The target is 7-alpha-hydroxysteroid dehydrogenase from Klebsiella.

Target sequence: MPFSAGEIDTFDAFVSAFQGALTELGADKFDYLVNNAGNASGMGFLNATEAEFDALYRIHVKGVFFLSQKLLPLLADGGRIVNVSSGLTRIVMANRAPYAIMKSAVETLTRYMAFELGSRGITVNCVAPGAIATDFSGGVVRDNPQVAQAVANMTALGRPGLPEDIGPMIASLLSDDHRWVNAQRIEVSGGMRI

Starting nanobody, the initial template (both chains are numbered sequentially): QVQLVESGGGLVQAGGSLRLSCVVSGSISFFYLIGWYRQAPGKQRELVAAIVFGRETKYVDSVKGRFTISKDNAKKTVYLQMNSLKPEDTADYFCNLLAMSSGFLNVWGQGTQVTVSS

All structures and binding effects described here come from computation rather than measurement.

## Mutant 1

Changing Gly26 to Ser, Ser29 to Asn, Phe53 to Met and Leu98 to Ile is predicted to be deleterious. In CDR2, Phe53 lies against target Phe30, Tyr32, Leu33 and Val34, whereas Met only grazes this patch. In CDR3, Ile98 keeps target Phe14 but loses Ala17 and Phe18, and the binder shifts. Reduced hydrophobic packing is a likely cause, and the template is kept.

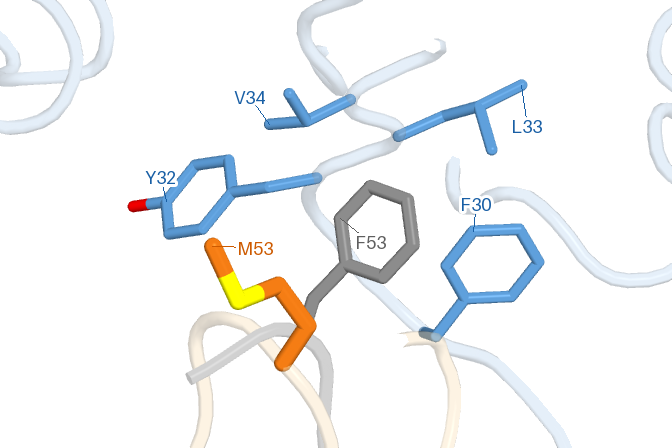
Phe53 to Met near target Phe30, Tyr32, Leu33 and Val34, with the old side chain gray, the new one orange and the target blue. Here and below, any dashes link polar atoms that lie close in one sampled model; the description keeps to bonds found in a majority of the models.

## Mutant 2

Phe30 to Arg, Phe53 to Tyr, Ser101 to Gly and Ser102 to Ile together have a deleterious predicted effect. In CDR1, Arg30 gives up the packing of Phe against target Val34, Asn36, Gly167 and Ile170. The binder moves, and Tyr53 retains only target Val34, perhaps because its hydroxyl suits the nonpolar patch poorly. The template stands.

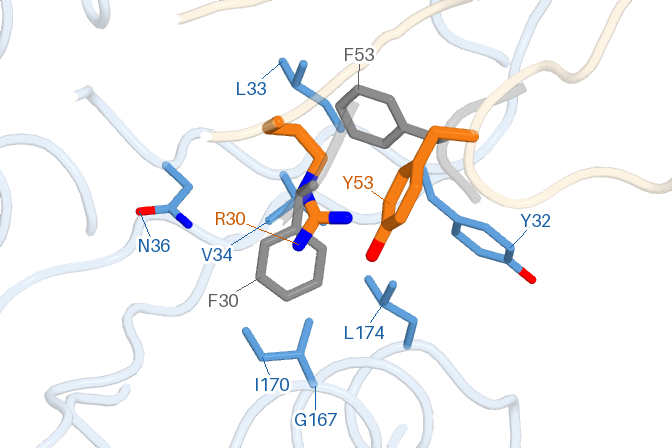
Phe53 to Tyr and Phe30 to Arg near target Tyr32, Val34, Asn36 and Ile170.

## Mutant 3

The combination of Leu33 to Phe, Lys58 to Phe and Met100 to Lys is predicted to be strongly deleterious. No reliable binding mode emerges. In the template, which is retained, these residues meet target Phe18, Leu25 and Ala27, and Ala37 and Leu67, respectively. Burying a charge in place of Met100 may contribute.

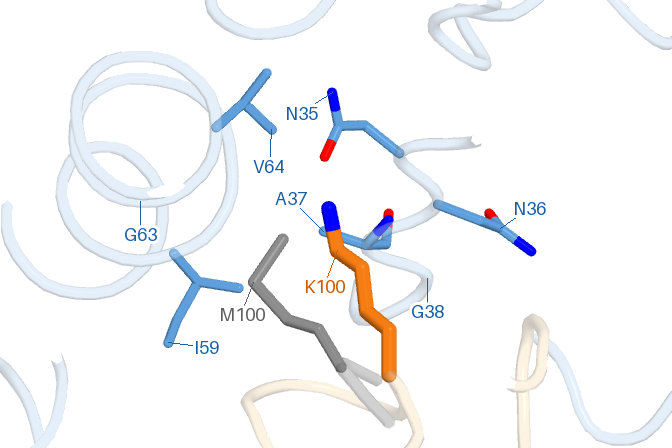
Met100 to Lys, overlaid on the template pose, near target Asn36, Ala37 and Val64.

## Mutant 4

Gly103 to Tyr, in CDR3, is predicted to be deleterious. The glycine only brushes target Ile59, and the mutant cannot be placed with confidence. A bulky ring may fit poorly here, but the contacts do not establish why. The template is unchanged.

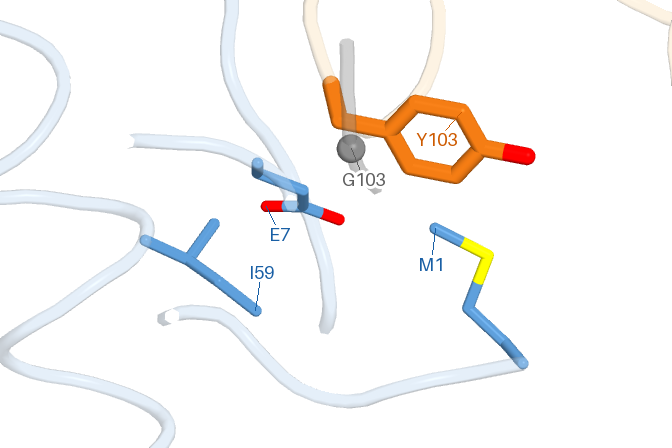
Gly103 to Tyr near target Met1, Glu7 and Ile59.

## Mutant 5

For Leu98 to Pro, the prediction is strongly deleterious. Leu98 rests on Phe14, Ala17 and Phe18 of a target helix, while the mutant has no dependable pose. Proline has less reach and no backbone NH, so it probably both weakens packing and distorts the base of CDR3. Leu98 stays.

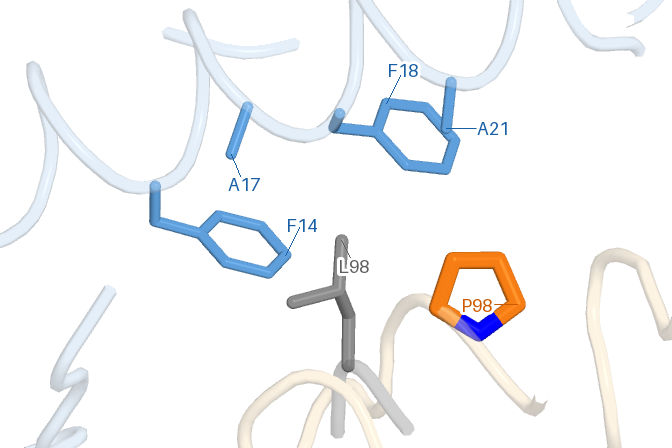
Leu98 to Pro near target Phe14, Ala17, Phe18 and Ala21.

## Mutant 6

Combining Phe30 to Arg, Tyr32 to Phe and Gly103 to Lys is predicted to be beneficial. Arg30 trades hydrophobic packing for a hydrogen bond to target Asn35, the former partner of binder Tyr32. Phe32 keeps target Phe14 and Leu67, and Lys103 reaches target Glu7, a complementary charge. The individual contributions are unresolved, and all three mutations enter the template.

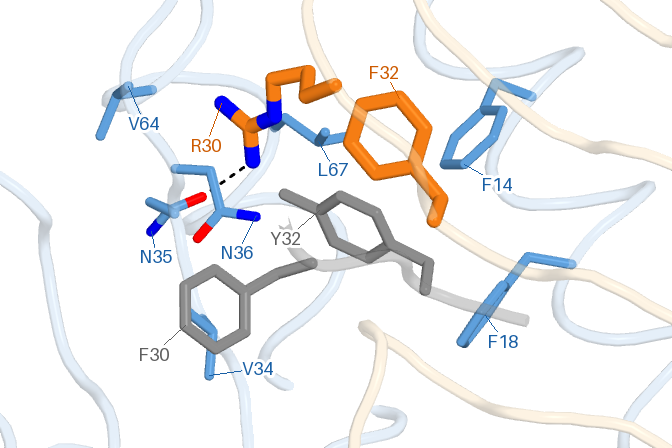
Tyr32 to Phe and Phe30 to Arg near target Phe14, Asn35 and Leu67.

## Mutant 7

Ser29 to Ala, in CDR1, has a deleterious predicted effect. Light contact with target Ala37 and Gly38 disappears, as do the contacts of binder Arg55 with target Leu174 and binder Lys58 with target Ala27. A polar group may suit this loop, though such slight local contact explains little. Ser29 is retained.

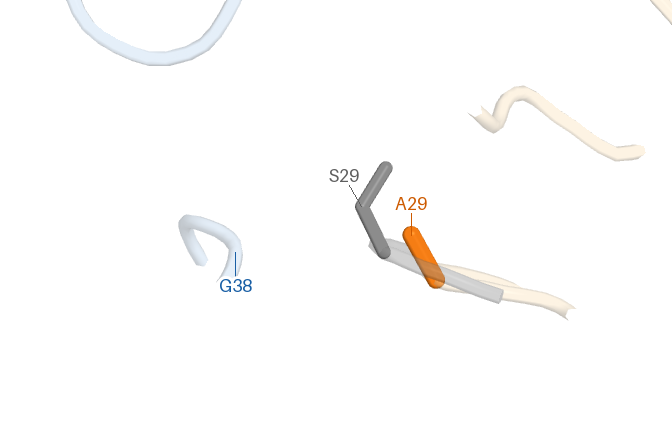
Ser29 to Ala near target Gly38.

## Mutant 8

Changing Ser27 to His, Lys58 to Glu and Tyr59 to Arg is predicted to be strongly deleterious. The complex is no longer reliably modelled. Of the original residues, only Lys58 packs substantially, against target Leu22, Leu25 and Ala27. Glu offers a shorter nonpolar stem and the opposite charge, which may matter. The template stays.

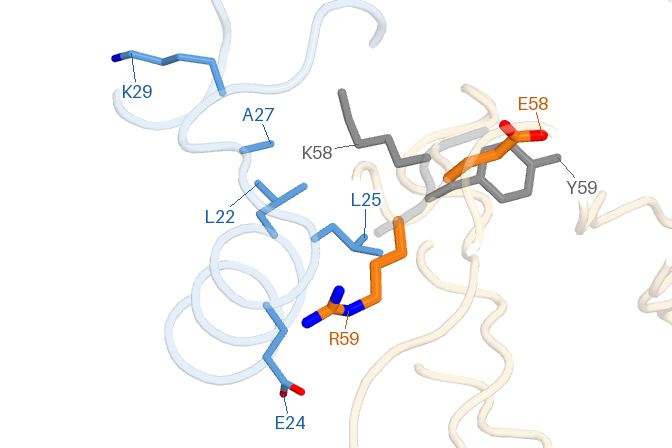
Lys58 to Glu and Tyr59 to Arg, overlaid on the template pose, near target Leu22, Leu25 and Ala27.

## Mutant 9

Arg55 to Val, in CDR2, is predicted to be beneficial. Arg lies along target Ile170, Ala171 and Leu174, while Val keeps Leu174 and adds the strand residues Tyr32 and Val34. A compact, uncharged side chain appears to suit this hydrophobic surface better. Binder Met100 also gains target Thr10, Phe11 and Phe14, although Leu98 loses some packing and Arg30 its hydrogen bond. Val55 joins the template.

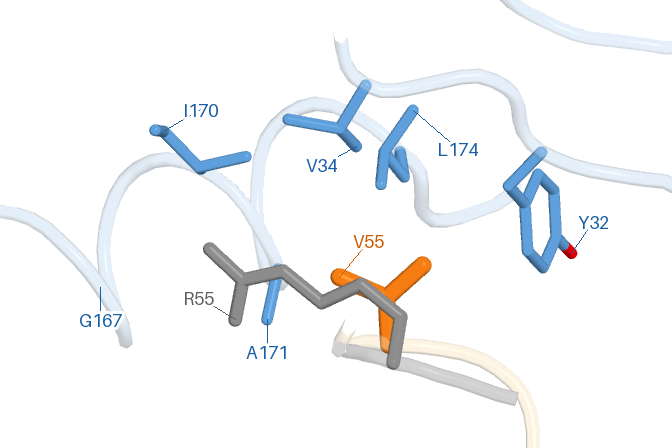
Arg55 to Val near target Tyr32, Val34, Ile170 and Leu174.

## Mutant 10

Ser29 to Gly, Arg30 to Leu, Leu33 to Val and Val55 to Lys are jointly predicted to be strongly deleterious. No convincing pose remains. Lys returns a charge to the hydrophobic site at position 55, and the shorter Val33 may fall short of target Phe18. None of these mutations is kept.

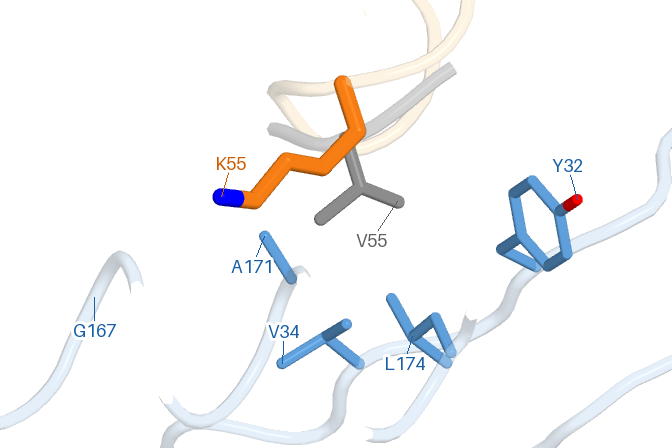
Val55 to Lys near target Tyr32, Val34 and Leu174.

## Mutant 11

With Arg30 to Lys, Leu33 to Met, Phe53 to Arg and Ala99 to Arg, the prediction is strongly deleterious. The binder's placement becomes uncertain. Template Phe53 sits among target Phe18, Phe30, Leu33, Val34 and Leu71, where burying an arginine would probably be costly. The template is unchanged.

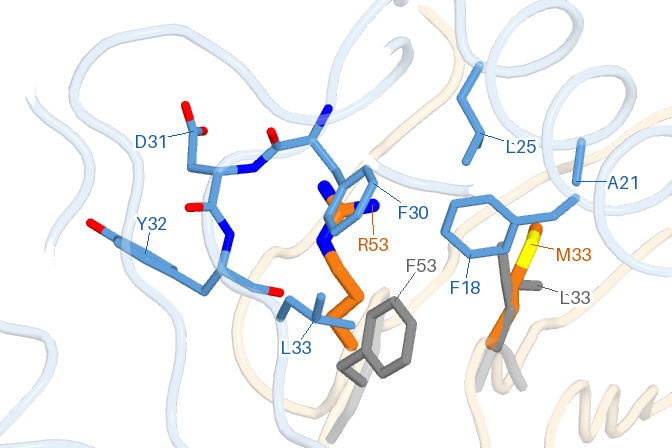
Phe53 to Arg and Leu33 to Met, overlaid on the template pose, near target Phe18, Phe30 and Leu33.

## Mutant 12

Changing Arg30 to Phe, Phe32 to Tyr, Val55 to Glu and Lys103 to Glu is predicted to be strongly deleterious. Binder Phe30 regains target Val34 and Asn36, and Tyr32 keeps the partners of Phe32. However, the pose shifts, Glu55 exchanges the hydrophobic contacts of Val for target Ala171, and Met100 leaves the Phe14 helix. The new acidic residues are plausible causes, and the template stands.

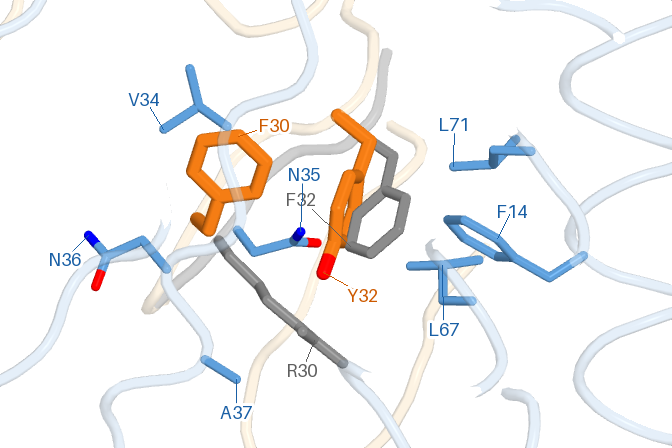
Phe32 to Tyr and Arg30 to Phe near target Phe14, Val34, Asn36 and Leu67.

## Mutant 13

Ser29 to Thr is predicted to be neutral. Both residues carry a hydroxyl and only skim target Asn36, so the extra methyl group seems to matter little. The template keeps Ser29.

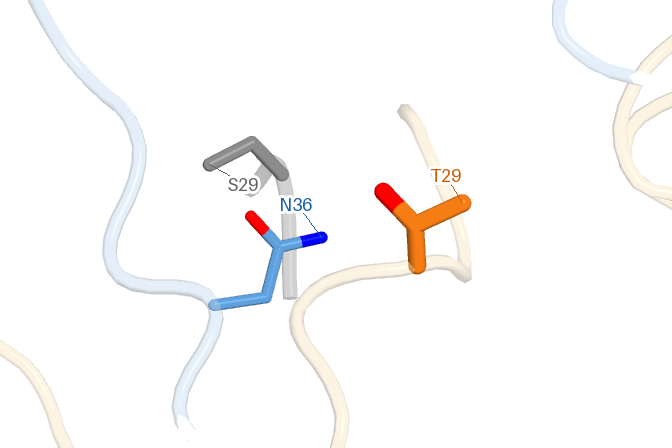
Ser29 to Thr near target Asn36, with the template overlaid on the mutant pose.

## Mutant 14

Leu33 to Ala, Lys58 to Thr, Tyr59 to Arg and Leu98 to Val have a strongly deleterious predicted effect. No trustworthy pose is found. The side chains facing target Phe18, Leu25 and Ala17 all shorten, probably leaving gaps, and Thr58 may not reproduce the hydrogen bond from Lys58 to the backbone of target Lys29. The template is retained.

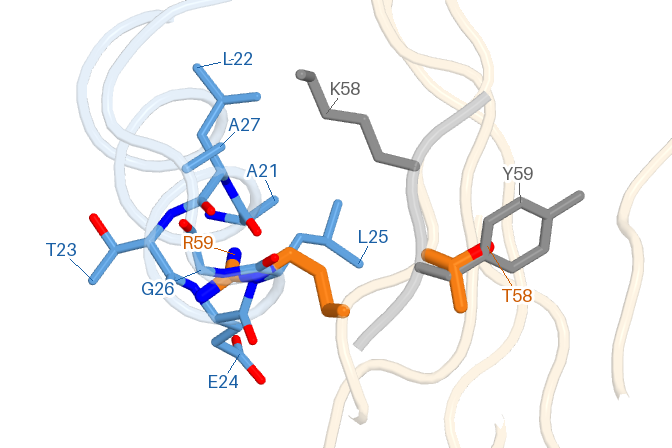
Lys58 to Thr and Tyr59 to Arg, overlaid on the template pose, near target Leu22, Leu25 and Ala27.

## Mutant 15

Phe53 to Trp is predicted to be strongly deleterious. Trp keeps every partner of Phe and adds target Phe14, but binder Met100 loses target Phe14 and Leu67, and binder Phe104 loses target Ala17. The larger ring may displace CDR3, outweighing its own extra contact. Phe53 stays.

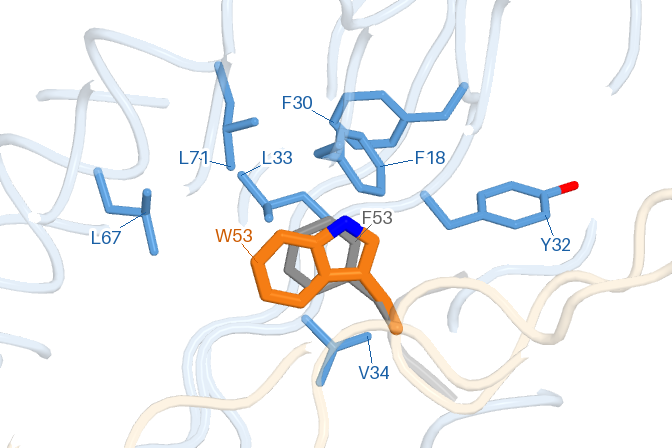
Phe53 to Trp near target Phe18, Phe30, Leu33, Val34 and Leu71.

## Mutant 16

Together, Ser29 to Asn, Arg30 to Ser, Phe32 to Tyr and Val52 to Leu are predicted to be beneficial. The polar Asn29 and Ser30 lightly touch the target loop around Asn36, and Tyr32 preserves packing on target Phe14 and Leu67. Leu52 keeps target Phe18 but loses target Phe30. These contacts do not clearly explain the gain. All four mutations are adopted.

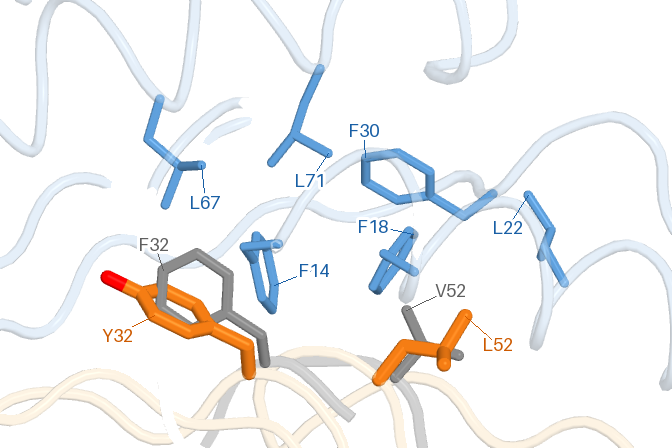
Phe32 to Tyr and Val52 to Leu near target Phe14, Phe18, Phe30 and Leu67.

## Final design and target preferences

Mutant 16 is the best design overall, with a confidently modelled interface and a large predicted improvement over the start. Its net mutations are Ser29 to Asn, Phe30 to Ser, Val52 to Leu, Arg55 to Val and Gly103 to Lys.

Final sequence: QVQLVESGGGLVQAGGSLRLSCVVSGSINSFYLIGWYRQAPGKQRELVAAILFGVETKYVDSVKGRFTISKDNAKKTVYLQMNSLKPEDTADYFCNLLAMSSKFLNVWGQGTQVTVSS

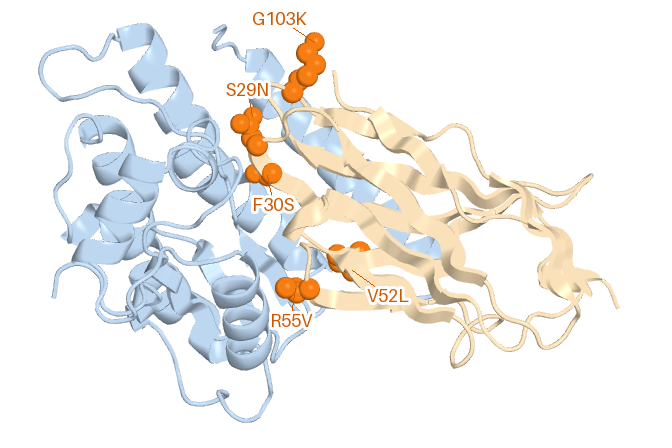
The final complex, with the target pale blue, the binder pale orange and side chains that differ from the start as orange spheres.

The predictions favor closely fitted hydrophobic side chains against the target's Phe14–Phe18 helix face and neighboring strand. On the binder, this means Phe at 53, compact Val at 55, Tyr or Phe at 32, and Leu at 33 and 98, supported by Leu52 and Phe104. Lys58 and the framework residues Leu47 and Val60 cover the region around target Leu25. Polar anchors come from binder Glu56, which hydrogen bonds to the backbone of target Asp31 and Tyr32, and binder Lys76, which forms a salt bridge with target Asp135. Small polar residues suit the peripheral positions 29 and 30.

The predictions most directly disfavor Trp53, Pro98, Tyr103, Ala29 and Arg55. Other charges at positions 53, 55 or 100, and replacements of Leu33 or Lys58, also appear unfavorable, although that evidence comes only from combined mutations.